# Designing a nanobody against phage tail assembly chaperone G

The target is phage tail assembly chaperone G from Enterococcus: MLEIKHEELRLTVNNNGKPKTYVQSKIPMKRVLEYTEGEIGLFEKAAEQGREGASELELLDYRIGFVSKLFDDEDVTKEMLLEELDANEKEIIFDIINCRVLGNEKQEMVLSDDPKD

The starting nanobody, numbered sequentially, is: QVQLQESGGGLVQPGGSLRLSCSASGSILGFYEMGWYRQALGKQRELVANIYYSGRTNYIDSVKGRFTISRDNAKNMVYLQMNSLKPEDTAVYFCNAKKHDLAGSGKVYDYWGQGTQVTVSS

Predicted structure:
């Protein structure tokens, strides 16, 4: 489960029946620049290929990979997130990028009250 | 909205030089491509040169070695230095910018300036 709690990013995974939680409490400003240039790069690539913009799948794939790097832990990988995230958690990837990385305000940000997982 | 404003056109003799400038209003983020197009009388608008946010450039063959495109991301400016001008370079030159919304969908927006006349004549 991926969530934002008290400005922290938290990833809890099943580790052979024992949950393990990874926490990231600070996102350096350099990550904002890295994200921005990487996203722009997807649109440059699309333009070079004659496409109108980046696809939703390209963006999701890039954003999941970027979020994995935010934890600054070699155990947290893009592959781990792809395997561990529920398909219903796609919106949290967007929220992390938009609100936590780029600093935009989200109307009615929803925090999980579910004590699991 | 984004507004593009060209300047630097004019009348010049063959072999002369001109520098076109284009300023873009608004946020500099998301402009992944900017460029220059031209339209000669009675012809379709054609790409001349473009430049990506990364700095990578492309030129049509007829201007390679004579024209140089550059951009200043901090100032939202794109330039076209035109050297060794020929009568066949005579056209209205248009600035173009392509933008997307950061952290948005894959949608893109295409903006055009009003154009500036370049005339190469003896």
């Amino acid at each position: 489960m991926l969530e934002i709690k008290h400005e922290e990013l938290r990833l809890t995974v099943n580790n052979n029946g024992k949950p393990k939680t990874y926490v990231q409490s600070k996102i350096p400003m350099k990550r904002v620049l890295e994200y921005t240039e990487g996203e722009i790069g997807l649109f440059e690539k699309a333009a070079e290929q004659g496409r109108e913009g980046a696809s939703e799948l390209e963006l999701l794939d890039y954003r999941i990979g970027f979020v994995s790097k935010l934890f600054d832990d070699e155990d947290v990988t893009k592959e781990m997130l792809l395997e561990e995230l529920d398909a219903n958690e796609k919106e949290i990837i967007f929220d992390i990028i938009n609100c936590r990385v780029l600093g935009n305000e989200k109307q009615e940000m929803v925090l999980s009250d579910d004590p699991k997982d | 909205q984004v507004q593009l404003q060209e300047s630097g056109g004019g009348l010049v003799q063959p072999g002369g030089s001109l520098r076109l400038s284009c300023s873009a209003s608004g946020s500099i983020l998301g402009f992944y491509e900017m460029g220059w197009y031209r339209q000669a009388l009675g012809k379709q608008r054609e790409l001349v040169a473009n430049i990506y946010y990364s700095g990578r450039t492309n030129y049509i063959d007829s201007v390679k070695g004579r024209f140089t495109i550059s951009r200043d991301n901090a100032k939202n400016m794109v330039y076209l230095q035109m050297n060794s001008l020929k009568p066949e370079d005579t056209a209205v030159y248009f600035c173009n910018a392509k933008k997307h919304d950061l952290a948005g969908s894959g949608k893109v927006y295409d903006y055009w300036g009003q154009g500036t006349q370049v005339t190469v004549s003896s």

All structures and outcomes are computed rather than measured, with each edit's effect inferred from a predicted complex.

## The CDR loops along the target's helices

What happens to binding if we make the nanobody edits H100->P, L102->I and A103->G? It is predicted to get much weaker. In the starting design, our template, these CDR3 residues converge on the target's E39: H100 and the A103 backbone hydrogen-bond to it, and L102 rests against it. The variant has no reliable pose. Proline cannot donate a hydrogen bond and restricts the backbone, making it a plausible but unproven cause.

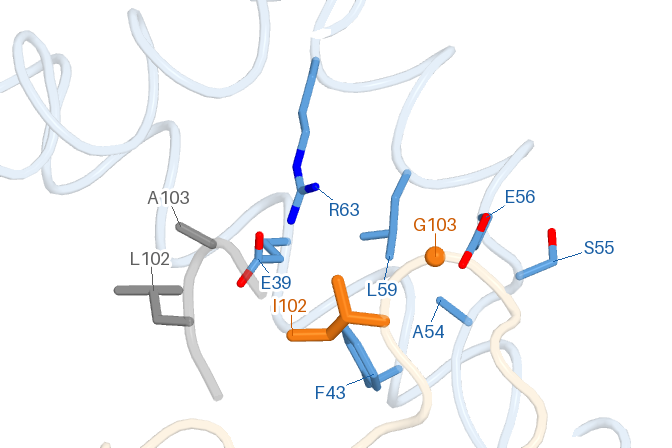
L102->I and A103->G on the template's pose near target E39, F43 and R63, with old side chains gray, new ones orange and target residues blue. Here and below, any dashes link polar atoms that lie close in one sampled model; the text goes by what most predictions agree on, which may be fewer bonds.

How do Y53->H and S105->R rate as a modification? Very harmful, according to the prediction. The template's Y53, in CDR2, lies against target I40 and bonds to E44 through its backbone, while S105 only grazes target F43 and L59. The variant cannot be placed with confidence, and the contacts do not explain why.

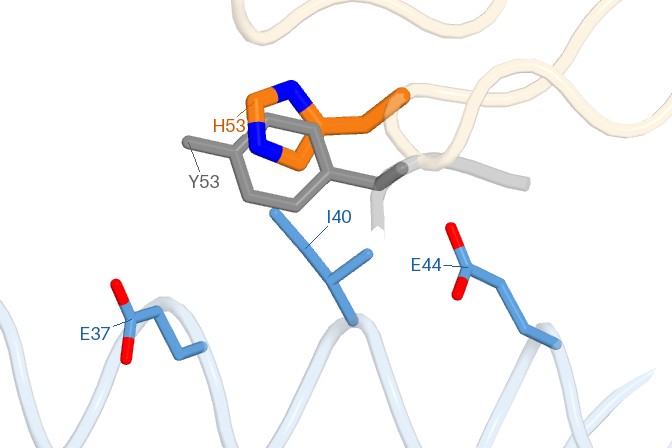
Y53->H beside target E37, I40 and E44.

Is binding diminished in the variant with H100->P and L102->I? Yes, predicted binding is greatly diminished, again without a dependable pose. The first trial's loss therefore did not require A103->G. Isoleucine keeps leucine's hydrophobic character, whereas proline removes a ring that touches target E39, I40 and F43, so suspicion stays on H100->P.

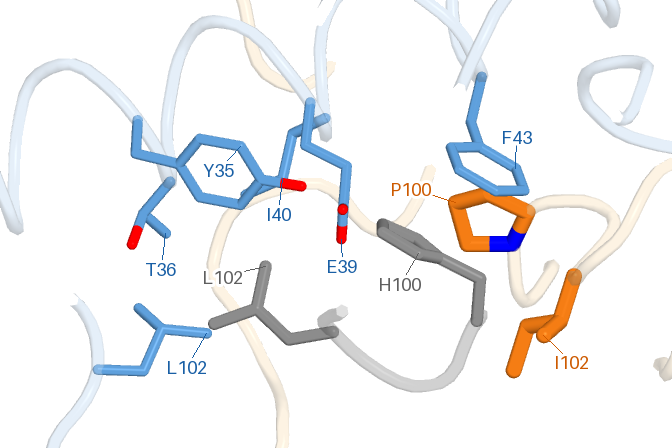
H100->P and L102->I on the template's pose, near target T36, E39, I40 and F43.

In which direction does binding move with Y52->D, G106->L and V108->D? Sharply downward in the prediction, with no trustworthy pose. The template's Y52 lies across target E44 and E48, where aspartate would probably be repelled. V108->D puts a charge where valine meets target F43, and G106->L adds bulk at a lightly touching position. Any of these could contribute.

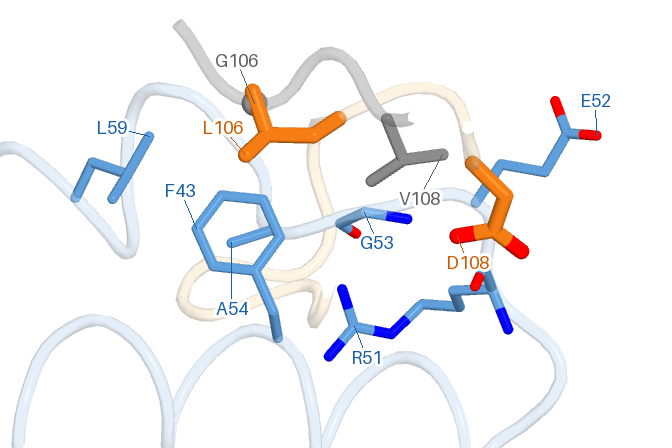
G106->L and V108->D on the template's pose, near target F43, A54 and L59.

Do Y32->N and Y52->F compromise binding relative to the template? Yes, predicted binding suffers severely, and the pose becomes uncertain. Y32, in CDR1, covers target F43 and A47, a nonpolar patch that asparagine seems poorly suited to. Phenylalanine at 52 keeps the ring but loses a hydroxyl beside the target's glutamates. The two effects cannot be separated.

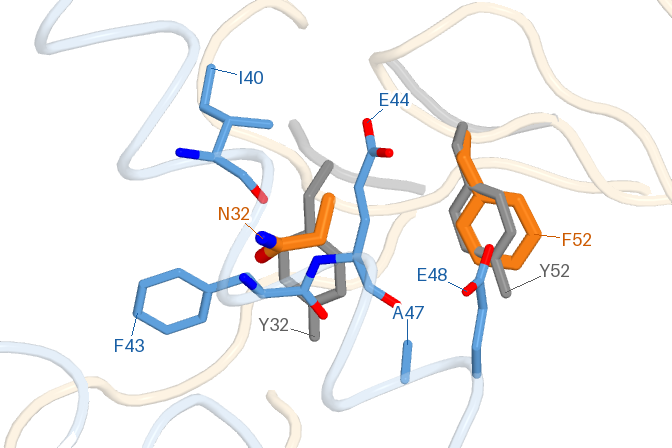
Y32->N and Y52->F on the template's pose, near target F43, E44, A47 and E48.

What becomes of binding with G30->V, Y53->E and L102->K? It is predicted to weaken greatly, and no clear pose emerges. The template's G30 only skims target I40. Glutamate at 53 would sit near target E37 and E44, inviting repulsion, while lysine would bring charge to a side chain that nestles against T36 and the target's own L102.

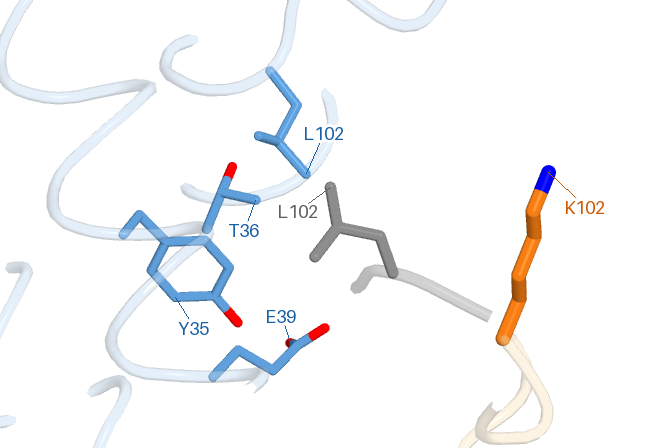
L102->K on the template's pose, near target T36, E39 and L102.

How should we rate Y32->P with S105->K? Strongly harmful, the prediction suggests, leaving no reliable pose. Proline removes the aromatic cover over target F43 and A47 and may distort CDR1. Lysine replaces a serine that makes little contact, and its share of the loss is unknown.

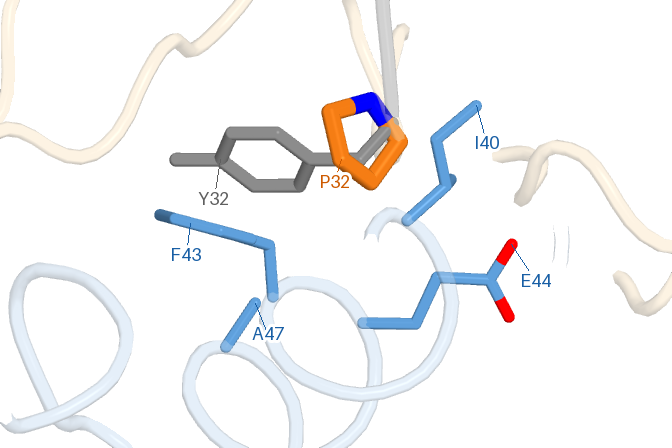
Y32->P on the template's pose, near target F43, E44 and A47.

Do Y32->A and L102->H diminish binding? Yes, by a large predicted margin, and the variant has no convincing placement. Alanine is probably too short to cover target F43 and A47, and histidine is more polar than the leucine it replaces against target T36 and L102. None of the variants so far isolates the loss of the binder's ring at 32, but each that removes it fares badly.

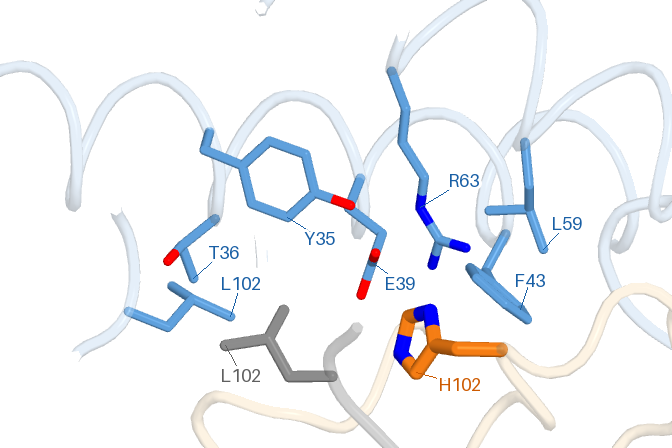
L102->H on the template's pose, near target T36, E39 and L102.

Which way does binding shift with M34->L, Y53->H and A103->G? Upward: predicted binding improves, and this variant becomes the template. H53 keeps the contact with target I40 and trades a backbone bond to E44 for a hydrogen bond to E37. G103 retains the backbone bond to target E39 and adds one to N98, perhaps because glycine lets the loop settle closer. Neither methionine nor leucine at 34 touches the target consistently. The gain belongs to the set, though it shows that Y53->H and A103->G can work despite their earlier company.

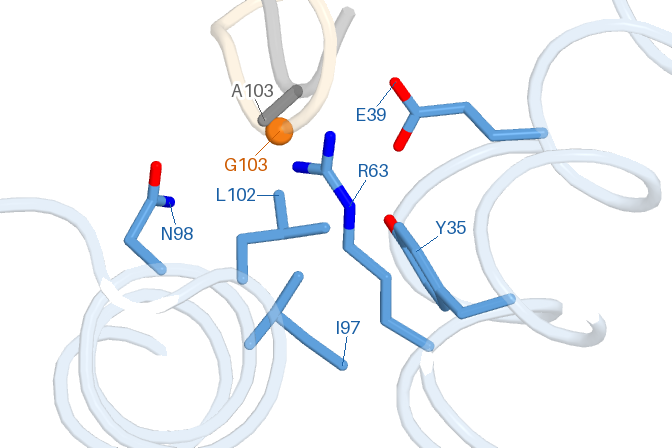
A103->G near target E39, R63 and N98.

Is binding compromised by S54->H, L102->S and G104->D? Yes, heavily in the prediction, which yields no dependable pose. The template's S54 holds target E44 through both backbone and side chain, a geometry histidine may not reproduce. Serine at 102 gives up hydrophobic bulk. Aspartate might seem a good partner for target R63, but G104 binds that arginine through its backbone, and a side chain could disturb the arrangement.

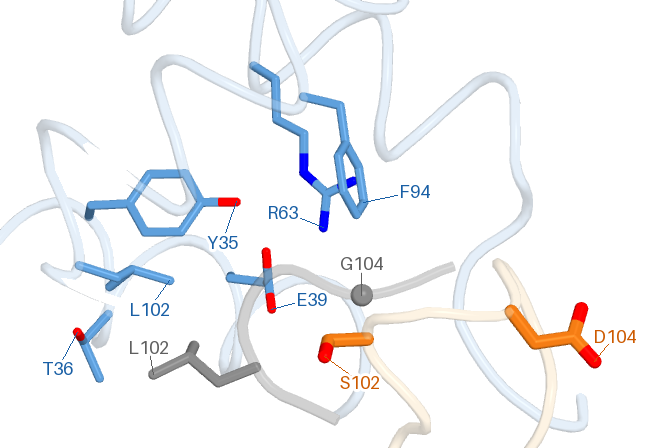
L102->S and G104->D on the template's pose, near target T36, E39, R63 and L102.

What happens if we go with L29->K and Y52->I? Predicted binding gets much weaker, and the pose is unresolved. The binder's L29 hardly reaches target I40, so its contacts explain little. Isoleucine at 52 replaces a broad, flat ring over target E44 and E48 with a shorter, branched group that may fit less well.

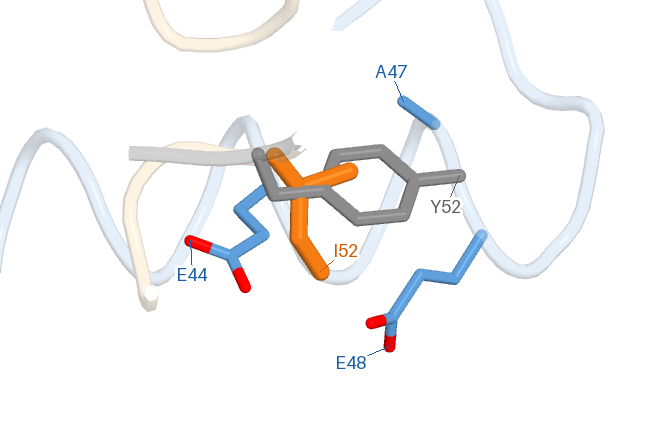
Y52->I on the template's pose, near target E44, A47 and E48.

## CDR3 and the target's C-terminal region

How does the pairing of L102->I and S105->R rate? Beneficial, by the prediction, and both edits join the template. I102 stays against target T36 and L102, exchanging contact with E39 for I40. Where serine merely brushed target L59, R105 forms a salt bridge with E91 and lies along F94 and M109, using both its charged tip and its nonpolar stem. The binder's K99 also gains a salt bridge to target D117, and D101 meets P115 and K116 in the same tail.

Y53->H and S105->R, so damaging together in the second trial, now coexist, so their effect evidently depends on the surrounding sequence. The acceptance of isoleucine also strengthens the case against H100->P.

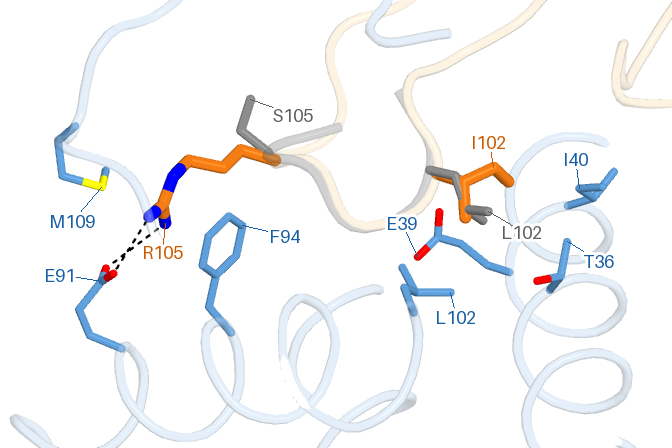
L102->I and S105->R among target T36, I40, E91, F94, L102 and M109.

Is binding diminished with S54->R, R56->Y and G106->S? Yes, predicted binding declines. R54 forms a salt bridge with target E44, and S106 gains hydrogen bonds to E56. However, tyrosine at 56 gives up arginine's salt bridges to target E44 and E48, the binder's K99 releases the tail, and H100 loses target I40. The new contacts apparently do not repay these losses.

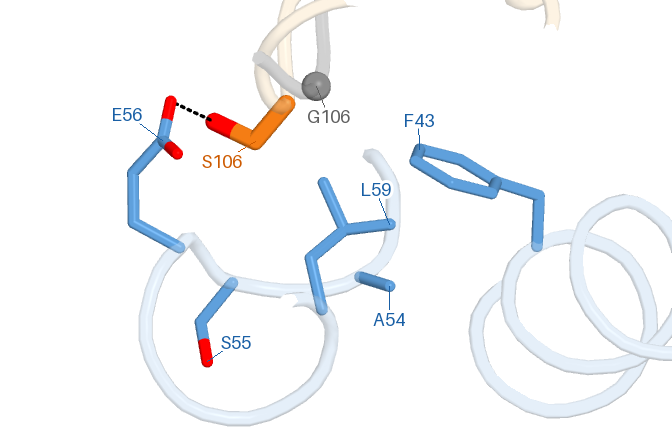
G106->S near target F43, S55, E56 and L59.

In which direction do Y32->F, G104->S and G106->D move binding? Steeply downward, as modelled. F32 preserves tyrosine's contacts with target F43, E44 and A47, which points toward the glycine edits. S104 loses the backbone bond to target R63, and D106 makes only glancing contacts, including one with the like-charged E56. The binder's K99 and D101 also lose tail contacts, suggesting that CDR3 has shifted.

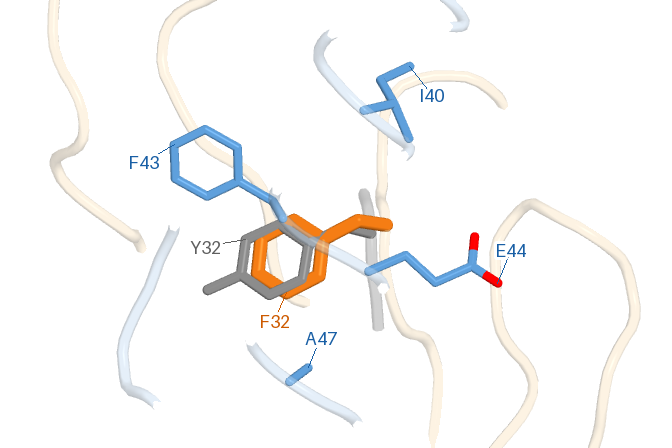
Y32->F near target F43, E44 and A47.

Do H53->Y, D101->E and G103->A compromise binding? Yes, it is predicted to fall below the template's. Y53 touches target E37 and I40 but lacks histidine's hydrogen bond, and A103 keeps the bond to target E39 while losing N98. Both reversals undo bonds gained earlier. E101 retains aspartate's charge yet abandons target P115 and K116, and the binder's K99 lets go too, so side-chain length may matter here.

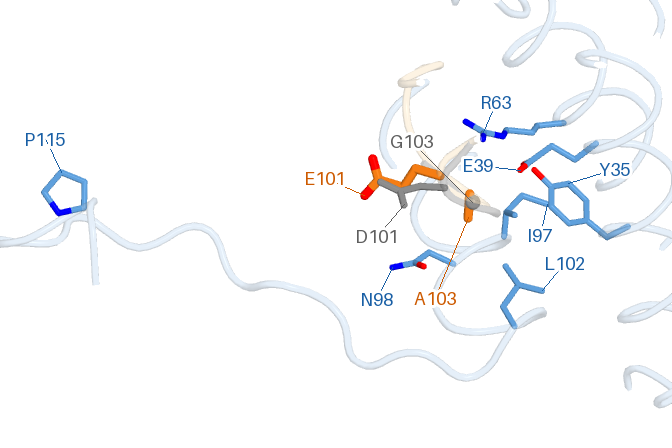
D101->E and G103->A near target E39, N98 and P115.

What happens to binding with I102->T and G103->R? It is predicted to become far weaker. The smaller, polar threonine loses the contacts with target T36, I40 and L102. Arginine finds a hydrogen bond to target N104, but glycine's backbone bonds to E39 and N98 disappear, along with several tail contacts. This stretch of loop probably has little room for a long side chain.

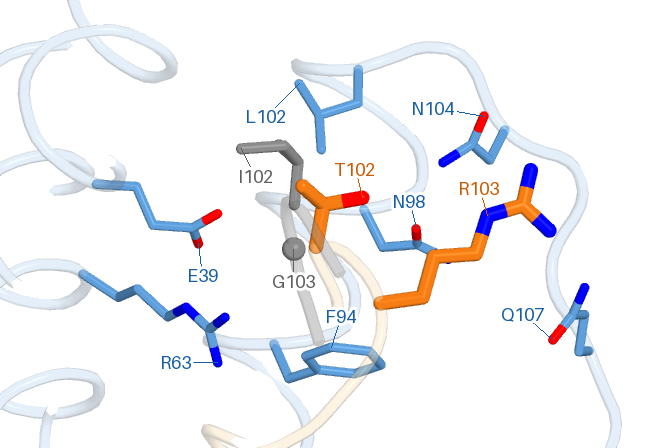
I102->T and G103->R near target E39, N98, L102 and N104.

## The whole interface

The best design carries M34->L, Y53->H, L102->I, A103->G and S105->R, and is predicted to bind far better than the start, with a confidently modelled interface: QVQLQESGGGLVQPGGSLRLSCSASGSILGFYELGWYRQALGKQRELVANIYHSGRTNYIDSVKGRFTISRDNAKNMVYLQMNSLKPEDTAVYFCNAKKHDIGGRGKVYDYWGQGTQVTVSS

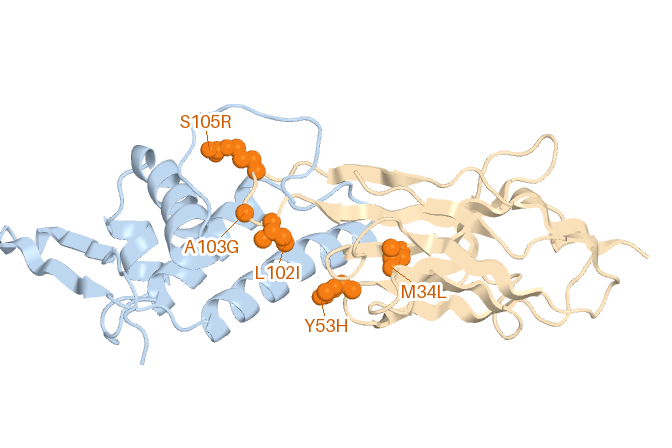
The final complex, with the target pale blue, the binder pale orange and side chains that differ from the start as orange spheres.

Since every trial combines edits, the preferences at individual positions remain inferences. Along the target's helix from T36 to E48, the predictions favor an aromatic ring at binder position 32 and valine at 108 against F43, with H100 bonding to target E39. The binder's Y52, H53, S54 and R56 supply packing, hydrogen-bond donors and positive charge for target E37, E44 and E48.

In CDR3, they favor a branched hydrophobic residue at 102 and glycines at 103 and 104, whose backbones reach target E39, N98 and R63. Arginine at 105 suits target E91 and F94 in this background. The binder's K99, D101, K107 and Y109 hold the target's tail from S112 to D117.

They disfavor acidic residues facing the target's glutamates, proline at binder position 100, loss of the ring at 32, polar residues at 102, and added bulk at 103, 104 or 106.